# An antibody Fv against ribonuclease P protein component 1

We begin with an antibody Fv that rests its heavy and light loops on strands and neighbouring loops of ribonuclease P protein component 1, from Euryarchaeota. All the structures and binding outcomes here are computed, and none is measured.

Target: MNHIILLGKQVEVIQSSNRYEVGIKGLVVEDTKNTIKIRTEKGVKILIKNSIILMINDKKIDGNLLIGKEEERIKRM

Starting design: VH: QVQLVQSGAEVKKPGASVKVSCKAFGYTFTDYSMHWVRQAPGQGLEWVGWIRPDDGETRYAQKFQGRVTMTRDTSISTAYMELSRLRSDDTAVYYCARGPTKIWGYADSWGQGTMVTVSS VL: DIQMTQSPSSVSASVGDRVTIACQASQYIYNYLNWYQQRPGKAPQLLIYAASSLHSGVPSRFSGSGSGTDFTLTINSLQPEDFATYYCQQDDSLPVTFGGGTKLEIK

Numbering is sequential along each chain. Heavy Trp104 and light residues 91 to 94 gather around target Asp58, Lys59 and Lys60, making backbone hydrogen bonds. Heavy Arg52, Glu57 and Arg59 form salt bridges with target Glu12, Lys25 and Asp58, respectively. We compare each mutant with its parent, the best design so far.

## 1. Light p.Asp92Leu

Light p.Asp92Leu is predicted to be helpful. The aspartate's salt bridge to target Lys59 goes, but leucine lies against Lys59 and Lys60 and keeps the backbone hydrogen bond to Lys60. A lysine has a long hydrocarbon stem, which may explain why a nonpolar partner suits it. We carry this edit forward.

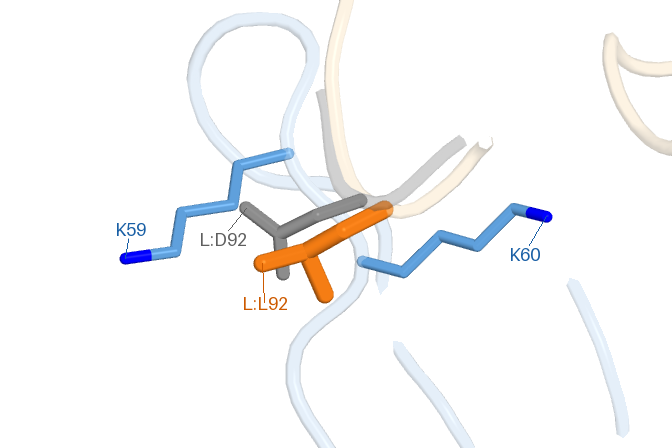
Light p.Asp92Leu is shown with the old side chain in gray, the new in orange, and target Lys59 and Lys60 in blue. These views use one predicted model apiece and draw its polar contacts as dashes; the text goes by what most predictions agree on, which may be fewer bonds.

## 2. Heavy p.Lys102Arg

With heavy p.Lys102Arg, predicted affinity is essentially unchanged. Both side chains are positive and neither engages the target steadily, so we keep the parent.

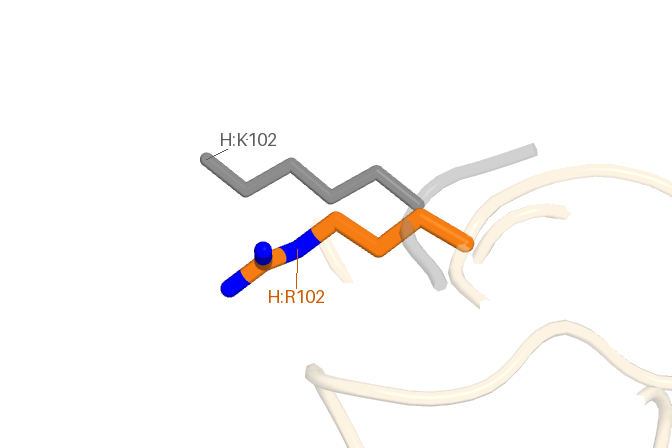
Heavy p.Lys102Arg has no target residue near enough to draw.

## 3. Light p.Ser93Tyr

Light p.Ser93Tyr scores far below the parent. Serine sits against target Lys59, whereas the mutant cannot be placed reliably. The ring may be too bulky, though we have no contacts to confirm that.

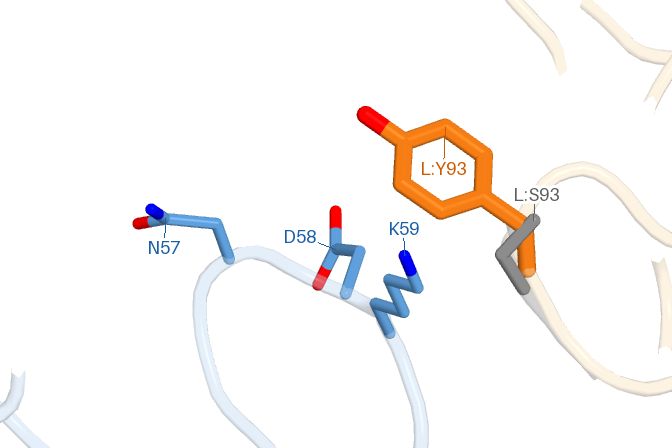
Light p.Ser93Tyr appears beside target Asn57, Asp58 and Lys59.

## 4. Heavy p.Ile103Thr, light p.Tyr32Ser and p.Leu92Tyr

Combine heavy p.Ile103Thr with light p.Tyr32Ser and p.Leu92Tyr, and predicted affinity falls steeply. In the parent, these positions cover target Ile14, Lys59 and Lys60. The mutant has no dependable binding geometry, and we cannot single out one edit as the cause.

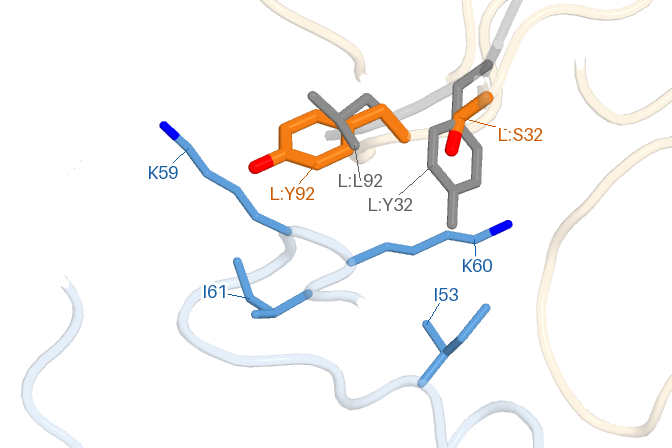
Light p.Leu92Tyr and p.Tyr32Ser appear with target Ile53, Lys59, Lys60 and Ile61.

## 5. Light p.Tyr30Met

Light p.Tyr30Met is predicted to be harmful. Tyrosine leans on Leu65 in a target helix, while methionine only grazes it. A flat ring probably covers that leucine better than a flexible chain does.

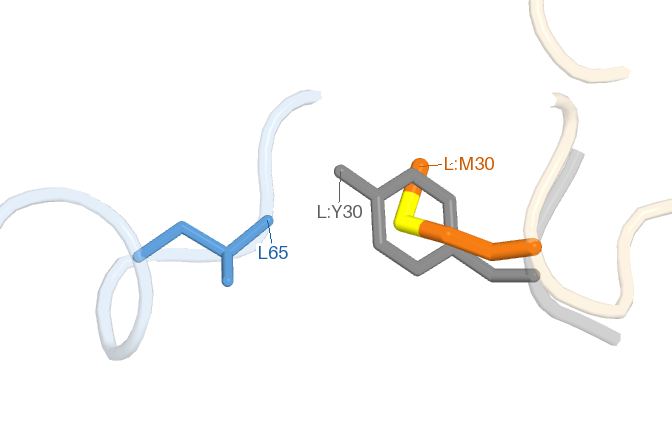
Light p.Tyr30Met is drawn with target Leu65.

## 6. Light p.Ser93Asn

Light p.Ser93Asn is inferior by the score. Asparagine still meets target Lys59, but notice the neighbours: light Leu92 loses its contact with that lysine, and light Asp91 its salt bridge to target Lys60. Even a modest enlargement seems to unsettle this loop.

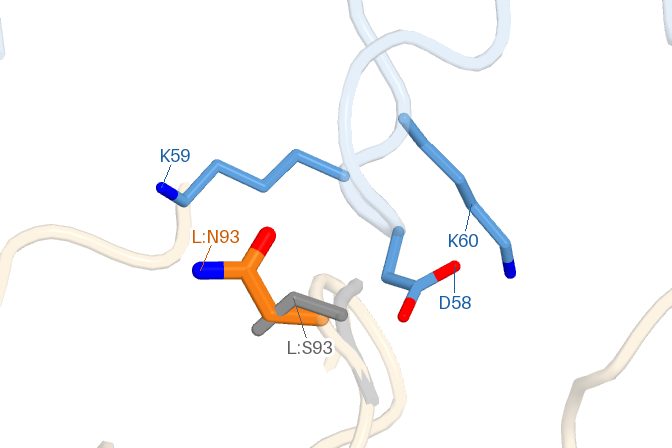
Light p.Ser93Asn is shown near target Asp58, Lys59 and Lys60.

## 7. Light p.Tyr32Phe

Predicted affinity falls sharply with light p.Tyr32Phe. Tyrosine rests on target Lys60, and without its hydroxyl the placement of the Fv becomes uncertain. The hydroxyl appears to matter, but the contacts do not tell us why.

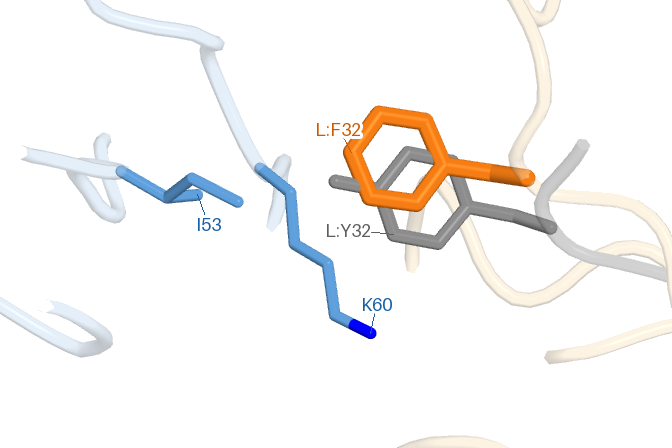
Light p.Tyr32Phe appears alongside target Ile53 and Lys60.

## 8. Heavy p.Ile103Phe

With heavy p.Ile103Phe, predicted affinity rises. Isoleucine touches only target Ile14, whereas phenylalanine also reaches Glu12 and Val22. Alternate side chains on a strand, such as Glu12 and Ile14, face the same way, and a broad ring plausibly gains by spanning them. This mutant becomes the parent.

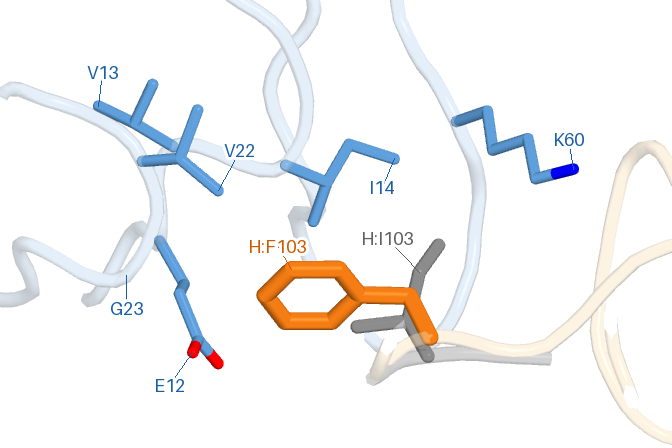
Heavy p.Ile103Phe is drawn with target Glu12, Ile14 and Val22.

## 9. Heavy p.Phe103Tyr and p.Ala107Leu, light p.Ser53Asn

Together, heavy p.Phe103Tyr and p.Ala107Leu and light p.Ser53Asn score above the parent. Tyrosine stays on target Glu12 and Ile14, trades Val22 for Met55, and adds a hydrogen bond to Glu12. The other two positions make no lasting target contact before or after. That new bond is a plausible explanation, but this mutant does not isolate it. All three edits go forward.

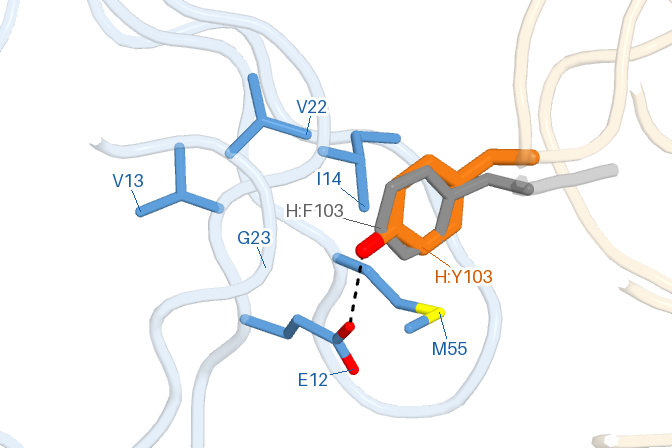
Heavy p.Phe103Tyr appears among target Glu12, Ile14, Val22 and Met55.

## 10. Heavy p.Tyr103Asn

Heavy p.Tyr103Asn is predicted to be very harmful. Asparagine retains target Ile14 but gives up Glu12 and Met55, and heavy Arg52 now lies near the like charge of target Lys25. Apparently a polar group cannot stand in for the ring's reach and surface.

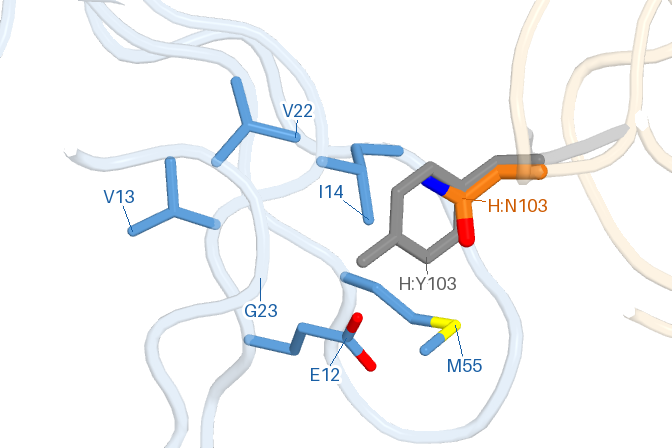
Heavy p.Tyr103Asn is shown with target Glu12, Ile14 and Met55.

## 11. Light p.Ser93Asp

Light p.Ser93Asp is far inferior by the score. Aspartate keeps serine's contact with target Lys59 and adds a salt bridge, yet light Leu92 loses its hold on that lysine. We saw the same loss with asparagine, which suggests that leaving room here matters more than pairing charges.

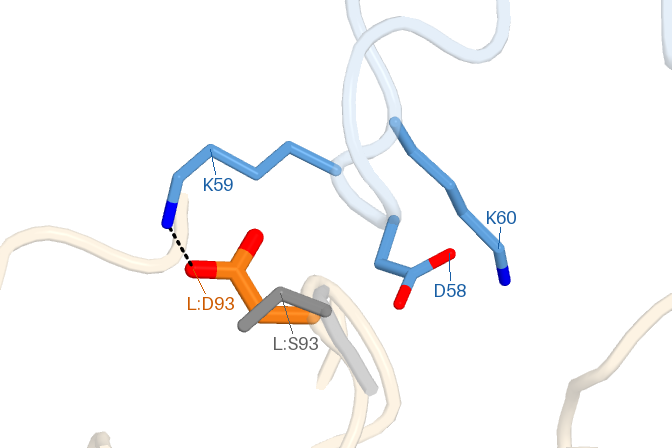
Light p.Ser93Asp is drawn beside target Asp58, Lys59 and Lys60.

## 12. Heavy p.Tyr103Arg, light p.Leu92Phe and p.Leu94Val

Heavy p.Tyr103Arg with light p.Leu92Phe and p.Leu94Val scores far below the parent. The original residues engage both the target's Glu12 patch and its stretch from Asp58 to Lys60. No trustworthy complex emerges for the mutant, so we cannot trace the loss to particular contacts.

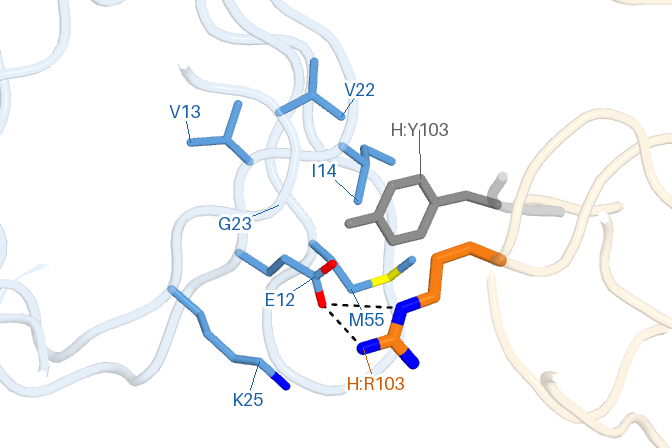
Heavy p.Tyr103Arg appears with target Glu12, Ile14, Lys25 and Met55.

## 13. Light p.Tyr30Leu

Predicted affinity falls with light p.Tyr30Leu. In this parent, tyrosine lies on target Leu65 and also hydrogen-bonds to Asn2. Leucine touches Leu65 and Met1 but cannot make that bond. As with methionine, nonpolar contact alone seems insufficient.

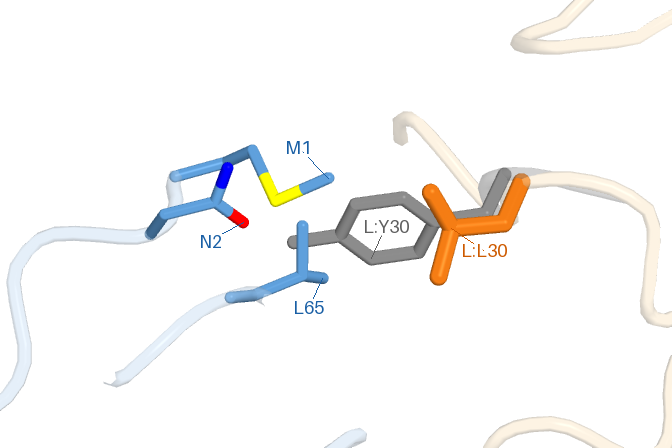
Light p.Tyr30Leu is shown near target Met1, Asn2 and Leu65.

## 14. Light p.Tyr28Thr, p.Leu92Trp and p.Leu94Asn

Light p.Tyr28Thr, p.Leu92Trp and p.Leu94Asn are jointly predicted to be very harmful. Position 28 has no stable target contact either way, and asparagine preserves the contacts with target Asp58. Tryptophan keeps target Lys60 but loses Lys59, while light Asp91 gains a salt bridge to Lys60 that this parent lacks. The lost packing may contribute, though the contacts hardly explain so large a drop.

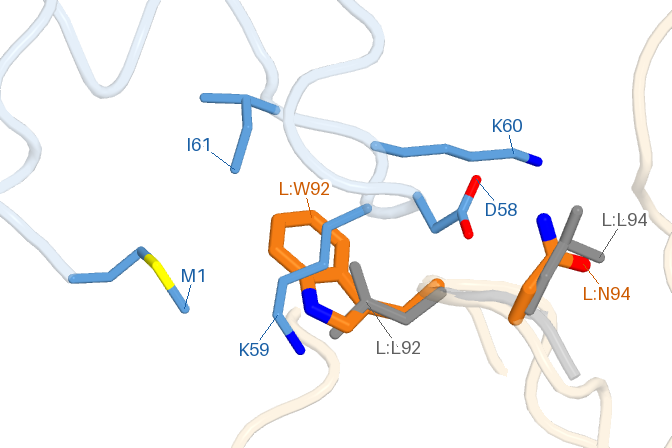
Light p.Leu92Trp and p.Leu94Asn appear with target Asp58, Lys59 and Lys60.

## 15. Heavy p.Arg59Tyr

Heavy p.Arg59Tyr scores below the parent. Arginine's salt bridge to target Asp58 gives way to simple contact with a neutral ring. This carboxylate probably prefers a positive partner.

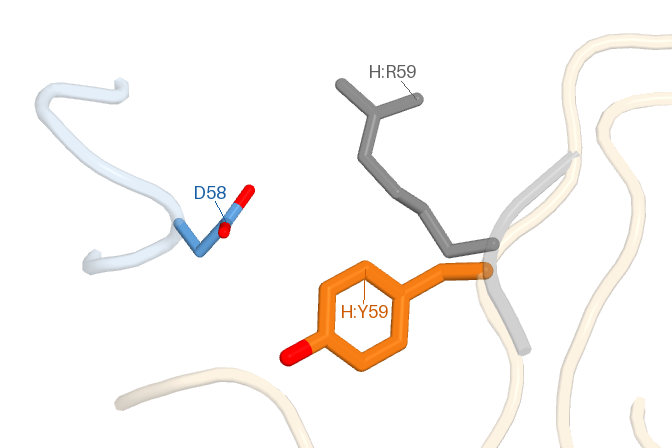
Heavy p.Arg59Tyr is drawn beside target Asp58.

## 16. Heavy p.Tyr103Trp, light p.Leu92Glu and p.Leu94Gly

When heavy p.Tyr103Trp joins light p.Leu92Glu and p.Leu94Gly, predicted affinity falls a long way. Tryptophan reproduces tyrosine's contacts, the backbone bonds survive, and light Glu92 and Asp91 gain salt bridges to target Lys59 and Lys60, respectively. However, light 92 and heavy Trp104 stop packing against those lysines, and glycine has no side chain to lay on target Asp58. Added charge pairs seem a poor exchange for close packing.

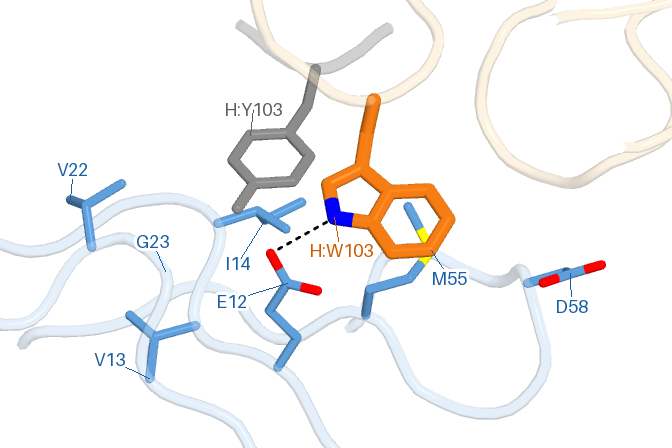
Heavy p.Tyr103Trp is shown among target Glu12, Ile14, Met55 and Asp58.

## 17. Light p.Leu92Trp, p.Ser93Tyr and p.Leu94Lys

The mutant carrying light p.Leu92Trp, p.Ser93Tyr and p.Leu94Lys is far inferior by the score. The parent's loop follows target Asp58 to Lys60, but the mutant's position is unresolved. Tyrosine at 93 had a similar effect alone in an earlier parent, so it may be enough to explain this.

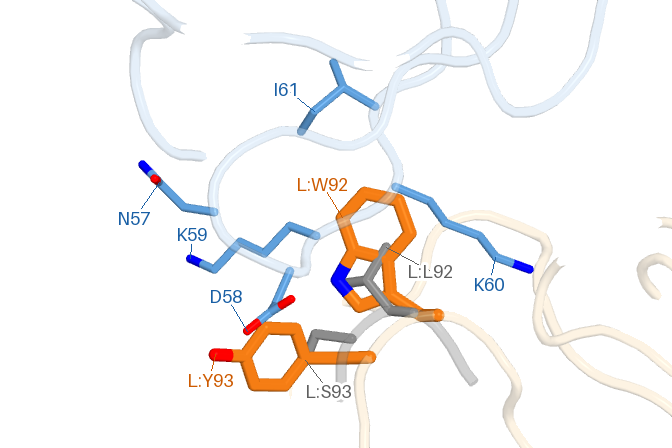
Light p.Leu92Trp and p.Ser93Tyr appear along target Asn57 to Ile61.

## 18. Heavy p.Arg52Lys, light p.Tyr30Ser and p.Leu92Gln

Heavy p.Arg52Lys with light p.Tyr30Ser and p.Leu92Gln is predicted to be harmful. Lysine maintains the salt bridge to target Glu12, but serine loses Asn2 and Leu65. Glutamine swaps leucine's packing for another hydrogen bond to the backbone of target Lys60. Elsewhere, light Asp91 gains a salt bridge to Lys60, and heavy Glu57 nears the like charge of target Glu12. Reduced packing is a likely contributor, but we cannot separate the edits.

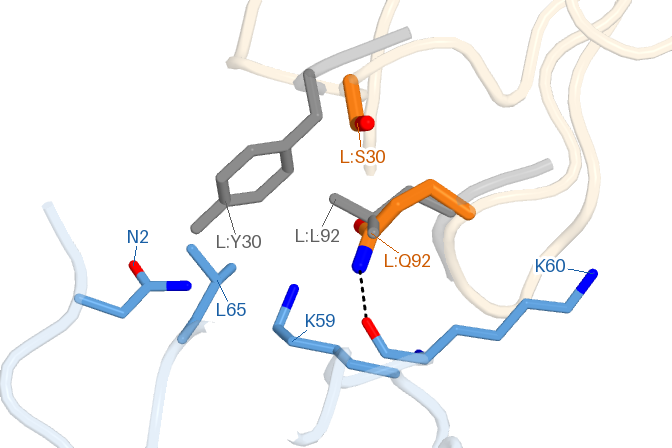
Light p.Leu92Gln and p.Tyr30Ser are drawn with target Asn2, Lys59, Lys60 and Leu65.

## What this target wants

Our best design is mutant 9, carrying heavy p.Ile103Tyr and p.Ala107Leu and light p.Ser53Asn and p.Asp92Leu. It scores far above the start, and its predicted interface is moderately confident.

Final design: VH: QVQLVQSGAEVKKPGASVKVSCKAFGYTFTDYSMHWVRQAPGQGLEWVGWIRPDDGETRYAQKFQGRVTMTRDTSISTAYMELSRLRSDDTAVYYCARGPTKYWGYLDSWGQGTMVTVSS VL: DIQMTQSPSSVSASVGDRVTIACQASQYIYNYLNWYQQRPGKAPQLLIYAASNLHSGVPSRFSGSGSGTDFTLTINSLQPEDFATYYCQQDLSLPVTFGGGTKLEIK

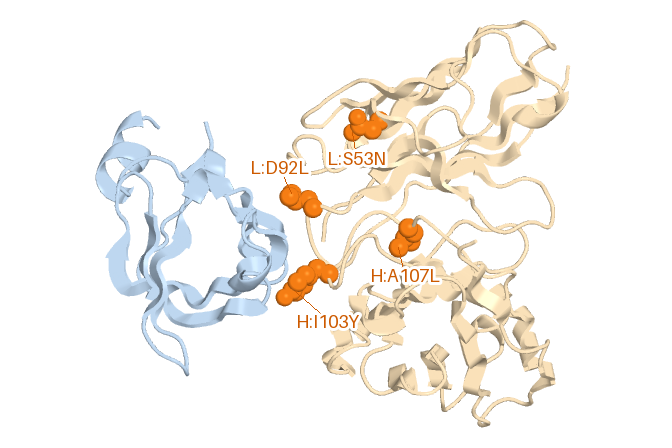
The final complex shows the target in pale blue, the binder in pale orange, and side chains that differ from the start as orange spheres.

The predictions favor a binder that hydrogen-bonds along target Asp58 to Lys60 and packs closely around those side chains. Heavy Trp104 and light Tyr32, Asp91, Leu92, Ser93 and Leu94 do that work. Single edits support nonpolar leucine at light 92, small serine at 93 and tyrosine, hydroxyl included, at 32. The case for leucine at 94 rests on combined edits.

Over target Glu12, Ile14 and Met55, they favor an aromatic ring at heavy 103, with tyrosine in the best design. Around that core, they favor positive partners for target Glu12 and Asp58 at heavy 52 and 59, and tyrosine at light 30 for target Asn2 and Leu65.

They argue against enlarging light 93, replacing light Tyr30 or Tyr32, and putting a short polar side chain at heavy 103. And however inviting the target's lysines look, they disfavor giving up packing on them to gain a salt bridge.